# Shaping a minibinder against a Nudix hydrolase

Our target is a Nudix hydrolase domain-containing protein from Chloroflexota. Its binding site is a surface of strands bordered by loops and a stretch of helix, mixing nonpolar patches with charged side chains.

Here is the target: MPVEEQGAGLNRYRVIPRVLIFIFHQDAVLLIKGAPTKRLWANYYNGIGGHVERGEDILSAARRELLEEASLAIPQIHLCGTVMVDAEPDSGIGLFVFRGDAPAPAKVHSDEGETEWVPVVDLEKYPLVEDLRVLIPKITHMQPEDAPFAARYYYDEGQKLHIVFAPEFDYGAASS

And here is our starting minibinder, 73 residues with four helices: QDEDELDFTPEGVFANMPSALRPDADEVDDDEEINAVIDALFAALDADDVDEEEVIELMRELRELLLRSLRRR

A model of the two together, with the target as the first chain:
């Protein structure tokens, strides 16, 4: 009897590991504007990121993607969040979110598109993938000592994307 | 709650897909099945009277295909 018929191994939830990196300069975040010739997300602003490759840890993957897509060698990026993306009933994406700071703005062209510094207060004016409208303000307001956030994305019956953050334990807030 | 309703325009539909699901350009350009769904989705959204159930089904199909493409590398 095949293993999958017994419910072993093949019924485990599986994720493709990916990284997402946000670099800040003052109150602006570095995004990628999708090329106007793309089928999907033409002229849409998205984050720097990509696959974690076999044999790579998530920090090394984030540094590699940052160098490849933005020509930035910033070793002092750090994990600020994790996301589980429900895409299918038995598989999805495990997303590791990083932040860092750059000393000066730079514009870079790559196969993914053109980098652009976007003031965080102006995000609503840009054609932006919707999860970044939630993540970027959250990350901007995090303190360096804060634990990484944990979130889950899921789709309702109407295929609208929902973002849910894990509850935080904060006994001080209850007494405040 | 304070979730926006799905916007049945190309802008709303494609914004509704998370950053992490974005494929590399090579993956889309070479995938006839993905391109056919993208074509159908644009056509459905361009109709005088948008069939929301059709768009929803195409969005689910596109998401499944994009995830499959990401798994292949």
């Amino acid at each position: 009897m095949p293993v999958e018929e017994q419910g072993a191994g093949l019924n485990r939830y599986r994720v493709i590991p990916r990284v997402l990196i946000f670099i800040f300069h003052q109150d602006a975040v570095l995004l990628i504007k999708g090329a106007p010739t793309k089928r999907l997300w033409a002229n849409y602003y998205n984050g720097i990121g990509g696959h974690v490759e076999r044999g790579e840890d998530i920090l090394s993957a984030a540094r590699r993607e940052l160098l490849e897509e933005a020509s930035l060698a910033i070793p002092q990026i750090h994990l600020c969040g994790t996301v589980m993306v429900d895409a299918e009933p038995d598989s999805g994406i495990g997303l590791f979110v990083f932040r860092g700071d750059a000393p000066a703005p730079a514009k870079v062209h790559s196969d993914e598109g053109e980098t652009e510094w976007v003031p965080v207060v102006d995000l609503e004016k840009y054609p932006l993938v919707e999860d970044l409208r939630v993540l970027i303000p959250k990350i901007t307001h995090m303190q360096p000592e804060d634990a990484p956030f944990a979130a889950r994305y899921y789709y309702d019956e109407g295929q609208k994307l929902h973002i849910v953050f894990a509850p935080e334990f904060d006994y001080g807030a209850a007494s405040s | 709650q304070d979730e926006d309703e799905l916007d049945f325009t190309p802008e709303g539909v494609f914004a509704n897909m998370p950053s992490a699901l974005r494929p590399d350009a090579d993956e889309v350009d070479d995938d006839e099945e993905i391109n056919a769904v993208i074509d159908a989705l644009f056509a459905a959204l361009d109709a005088d009277d948008v069939d929301e159930e059709e768009v929803i089904e195409l969005m689910r199909e596109l998401r499944e295909l994009l995830l499959r493409s990401l798994r292949r590398r």

Every structure and outcome we discuss is a computer prediction, not a measurement. Each step makes several replacements in the best design so far and is compared with that design.

## Step 1: A15L/L67I/L70S

We begin with A15L/L67I/L70S, which is predicted to leave binding about the same. Binder L15 gains contact with target Y44 and P127 through V129. Meanwhile, I67 keeps only A87 of leucine's target partners, and S70 trades target R18 for I16. Gains and losses may cancel, and we keep the starting design.

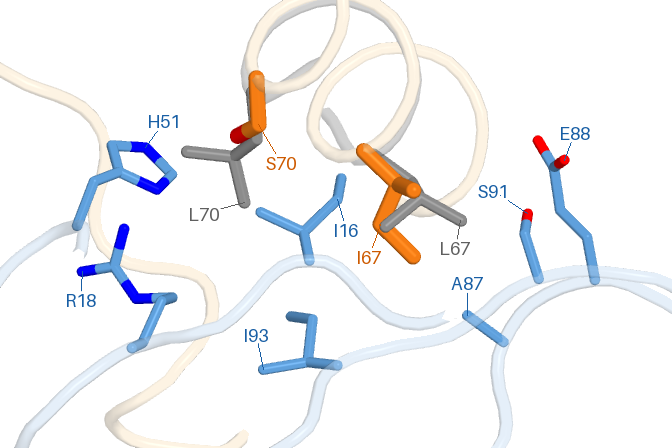
L67I/L70S near target I16, H51 and A87, with old side chains gray, new ones orange and target residues blue. Here and below, any dashes link polar atoms that lie close in one sampled model; the discussion ignores those that don't recur across predictions.

## Step 2: A15S/M17E/F42L

A15S/M17E/F42L is predicted to weaken binding greatly. The variant cannot be placed reliably, so we have only the old contacts to consider. Binder M17 rests against target W41, and a charge may suit that aromatic neighbor poorly, though any of the replacements could be responsible.

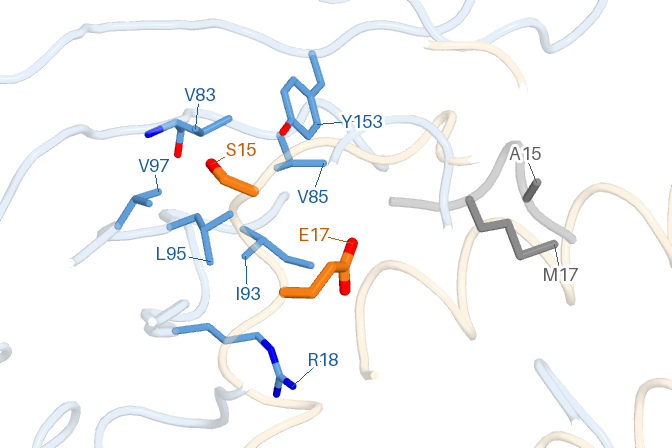
A15S/M17E, overlaid on the earlier design's pose, with target R18, V85, I93 and Y153.

## Step 3: S19P/R22H/N35L/R63F

S19P/R22H/N35L/R63F is computed to be highly unfavorable, and its position on the target is uncertain. All the original residues make hydrogen bonds, including S19 through its backbone to target D131 and N35 to target R39. Proline lacks a backbone NH, and leucine and phenylalanine have nonpolar side chains, so lost hydrogen bonding is a plausible cause.

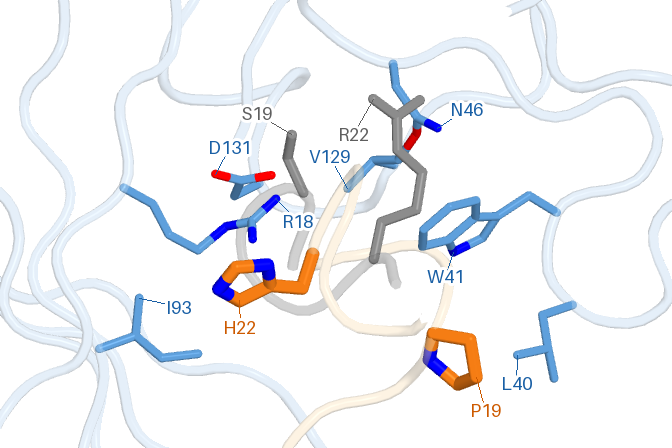
R22H/S19P with target R18, W41, N46 and D131.

## Step 4: E11M/A20V/R22E/R71K

Next, E11M/A20V/R22E/R71K is expected to hurt. Binder M11 and K71 preserve the old contacts. E22 finds a salt bridge to target K38 and a hydrogen bond to N46, but loses the bond to the target's G47 backbone. Both V20 and E22 also give up backbone bonds to target R18, and these losses may outweigh the gains.

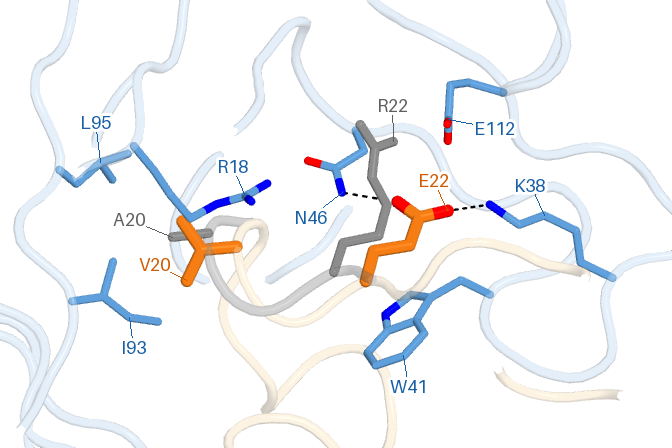
R22E/A20V among target R18, K38, N46 and I93.

## Step 5: E64R/L70I

With E64R/L70I, predicted binding hardly moves. Binder R64 settles against target E88, though without a salt bridge. I70 exchanges target R18 for I16 and stays beside H51, losing the hydrogen bond there. It looks like an even trade.

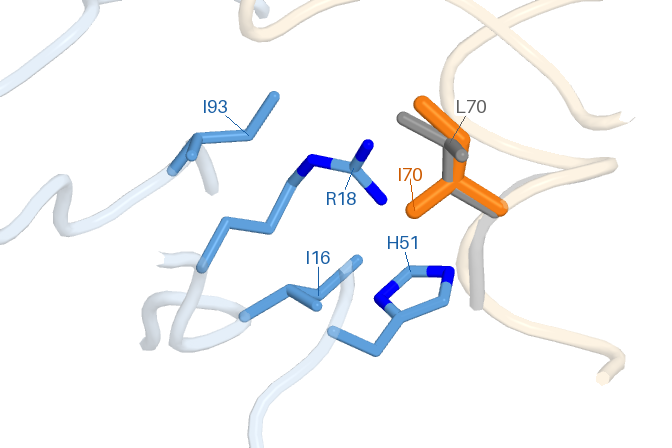
L70I beside target I16, R18, H51 and I93.

## Step 6: A20N/R22F/V28R/L70A

A20N/R22F/V28R/L70A is computed to be roughly neutral. Yet binder positions 22, 28 and 70 all largely let go of the target. A new hydrogen bond from N20 to target D131 may compensate, or those original side chains may contribute less than their contacts suggest.

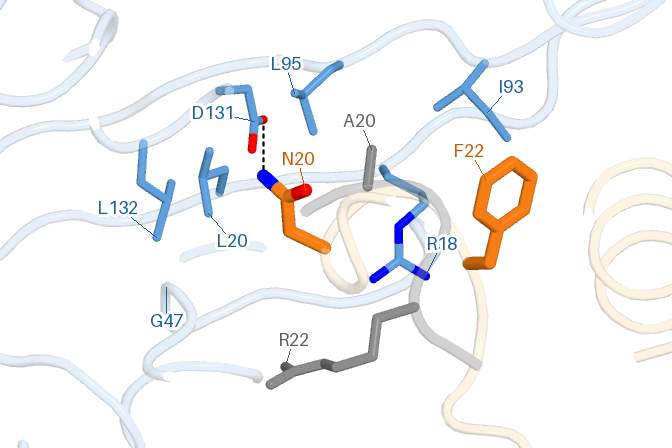
R22F/A20N with target R18, L20, G47 and D131.

## Step 7: R63K/R71A

R63K/R71A is expected neither to help nor to hurt. Binder K63 keeps the hydrogen bond to the target's A87 backbone but drops the one to Q159. A71 gives up a salt bridge to target E88 and a hydrogen bond to S91, hinting that these are dispensable.

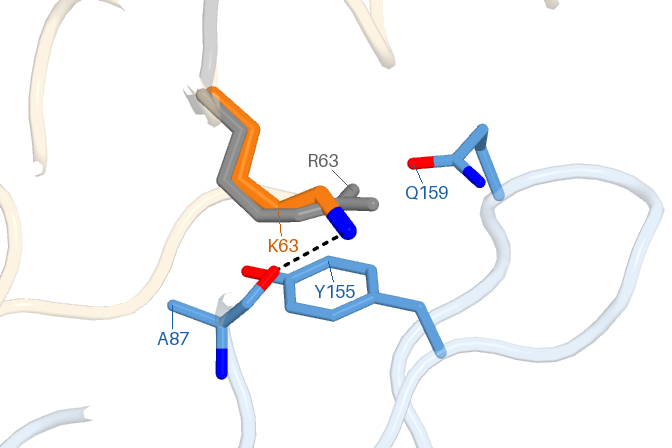
R63K beside target A87, Y155 and Q159.

## Step 8: N16W/L67V

For N16W/L67V, the prediction is essentially unchanged binding. Binder W16 lies against target K160 and L161 in place of asparagine's hydrogen bonds, while the smaller V67 reaches only target A87. Tryptophan's broad surface, or a new salt bridge from binder R68 to target E88, may offset the losses.

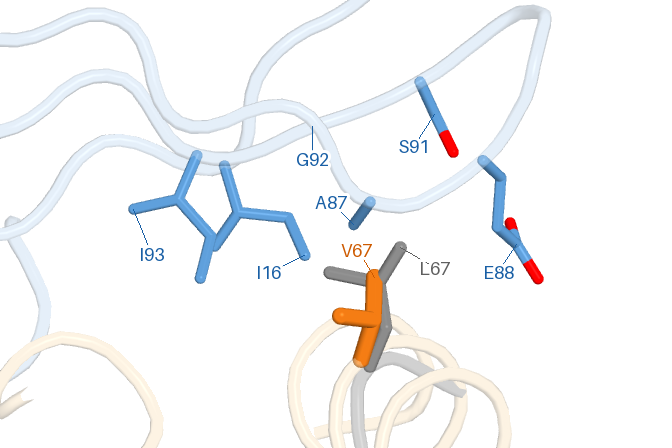
L67V facing target A87, E88, S91 and I93.

## Step 9: E3V/A15M/M59Q

E3V/A15M/M59Q is predicted to diminish binding. Binder M15 retains the backbone bond to target E130, and positions 3 and 59 lose only glancing contacts. Binder R63 loses its bond to target A87, but that also happens in step 1 without a net penalty. The contacts leave this result unexplained.

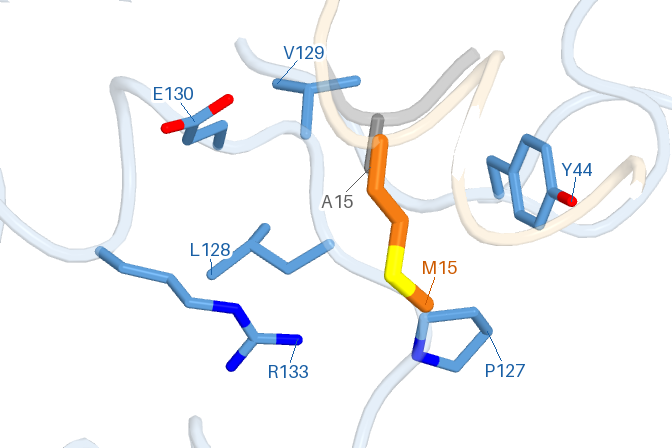
A15M near target Y44, V129 and E130.

## Step 10: R22K/D24R/I56H/L70I

R22K/D24R/I56H/L70I is expected to bind about as well as the best design so far. Binder K22 and R24 form salt bridges with target E69 and E65, and H56 bonds to the target's G158 backbone. Hydrogen bonds to target H51 and A87 disappear. Remember that pairing charges means shedding water, which may limit the benefit.

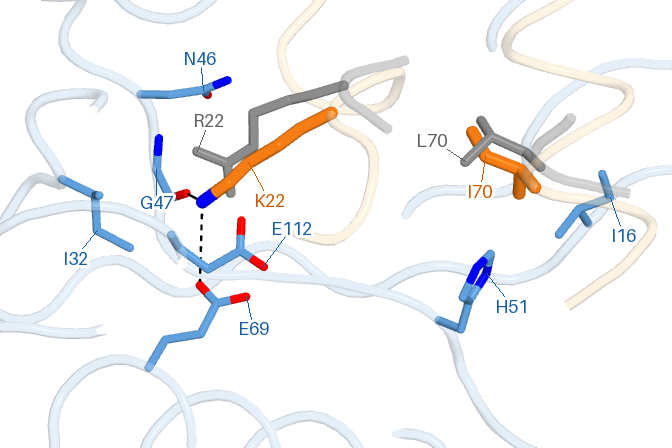
R22K/L70I with target I16, N46, H51 and E69.

## Step 11: A15V/S19Y/L62Q

A15V/S19Y/L62Q makes little difference to predicted binding. The larger Y19 reaches target L20, G49 and L95 and bonds to the backbone of target V19 and G50. Elsewhere, binder E11 and R22 lose hydrogen bonds, so accommodating these replacements may cost what it gains.

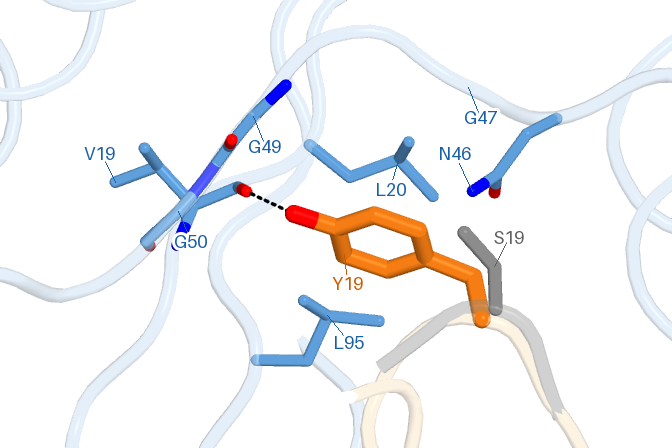
S19Y among target V19, L20, G49, G50 and L95.

## Step 12: D4A/F14H/N16L/L70I

The D4A/F14H/N16L/L70I variant is expected to be a weaker binder. Binder N16 bonds to the backbone of target Q159 and L161, which a leucine side chain cannot do. H14 gains a bond to the target's W41 backbone but leaves L40. Either loss could matter; L70I is a less likely cause, having appeared in neutral steps. We still hold the starting design.

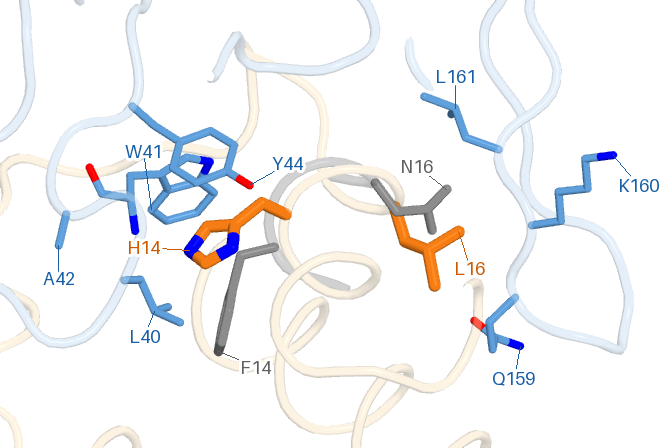
F14H/N16L with target L40, W41, Q159 and L161.

## Step 13: I56R/L67F

I56R/L67F is predicted to strengthen binding, and we carry both replacements forward. Binder F67 keeps leucine's contacts with target A87, E88 and S91 through I93, and extends to I16. The ring may cover this patch better than isoleucine or valine, which reach only A87. Binder R56 adds a hydrogen bond to the target's G158 backbone, as H56 does in the neutral step 10. We cannot separate the two contributions.

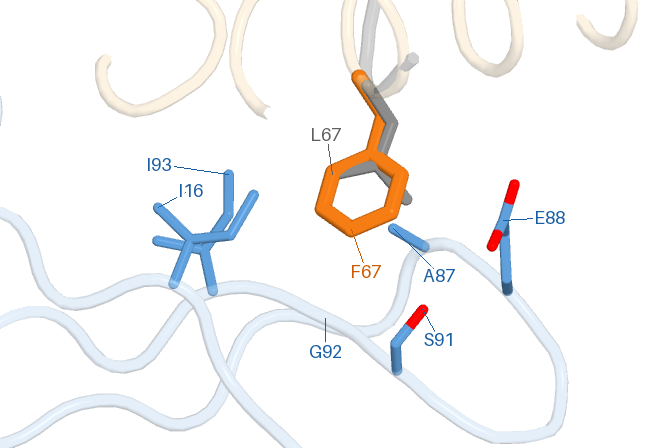
L67F against target I16, A87, E88, S91, G92 and I93.

## Step 14: L21F/R68E/R71E

L21F/R68E/R71E is computed to be favorable and becomes the best design so far. Where binder L21 only grazes the target, F21 rests on target V85, A87 and I93. Binder E68 and E71, however, turn salt bridges with target E88 into neighboring negative charges. Perhaps burying nonpolar surface outweighs a repulsion that water can screen.

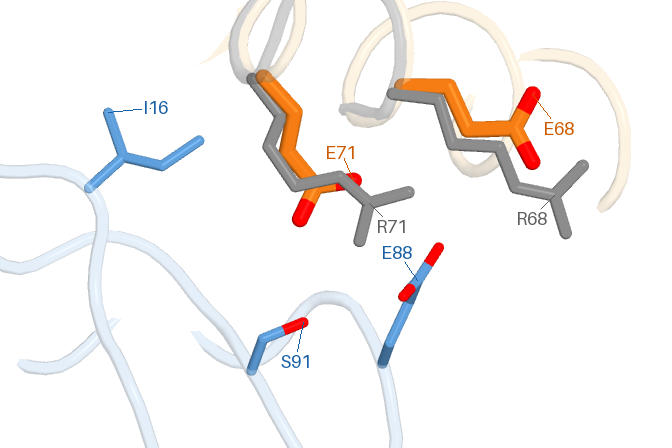
R71E/R68E near target I16, E88 and S91.

## Step 15: P10K/F14Q/R22A/P23Q

P10K/F14Q/R22A/P23Q is predicted to boost binding, so we keep it. Binder A22 surrenders arginine's polar network and leans on target W41. Next door, Q23 takes over much of that network, hydrogen bonding to target R18 and the G47 backbone. Binder Q14 adds a bond to the target's W41 backbone while staying on L40, and K10 makes no lasting contact. The exchange of roles between 22 and 23 may improve the fit, but no replacement is tested alone.

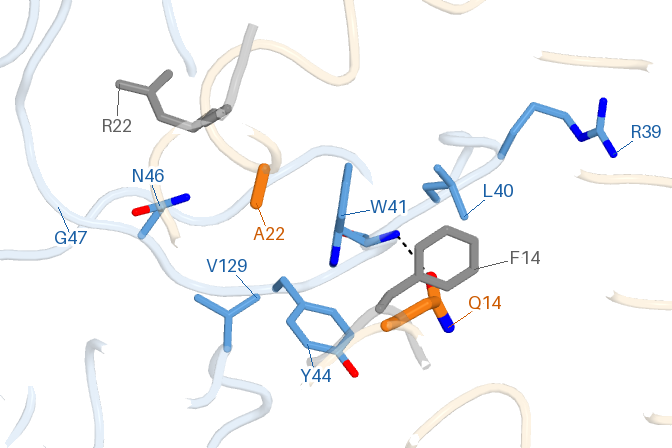
R22A/F14Q with target L40, W41, N46 and G47.

## What this target wants

Our best design overall combines steps 13, 14 and 15. It is expected to be a far stronger binder than the start, and its interface is modelled with confidence.

Here is its sequence: QDEDELDFTKEGVQANMPSAFAQDADEVDDDEEINAVIDALFAALDADDVDEEEVRELMRELRELLFESLERR

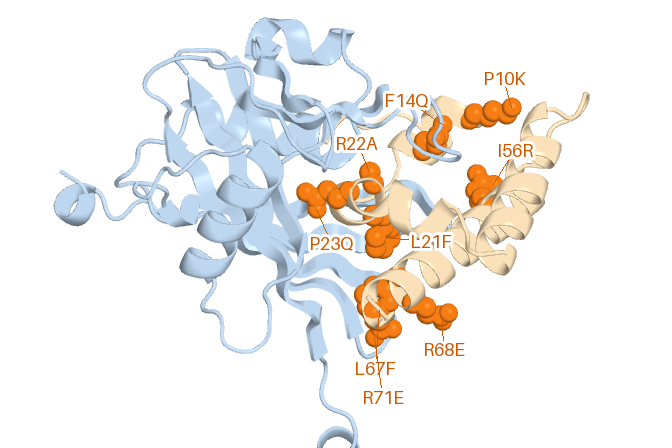
The whole final complex, with the target pale blue, the binder pale orange and side chains that differ from the start as orange spheres.

The predictions favor aromatic side chains over the target's nonpolar strands: binder F21 on target I93, and F67 across target I16, A87 and I93. Around target L40 and W41, they favor nonpolar neighbors such as binder M17, A22, I38 and L66.

They also favor polar side chains that reach the target's backbone: binder Q14 to W41, N16 to Q159 and L161, Q23 to G47, and R56 to G158. Retained from the start are the hydrogen bonds of binder A15, S19 and R63 to target E130, D131 and Q159, and the hold of binder N35 and D39 on target R39.

What to avoid is less certain, because the replacements come in groups. The predictions disfavor combinations that put a negative charge at binder 17 or 22, proline at 19, leucine at 16, or nonpolar side chains at 35 and 63. Extra salt bridges bring no dependable gain, so the better bet here is to cover the nonpolar patches and satisfy the target's backbone.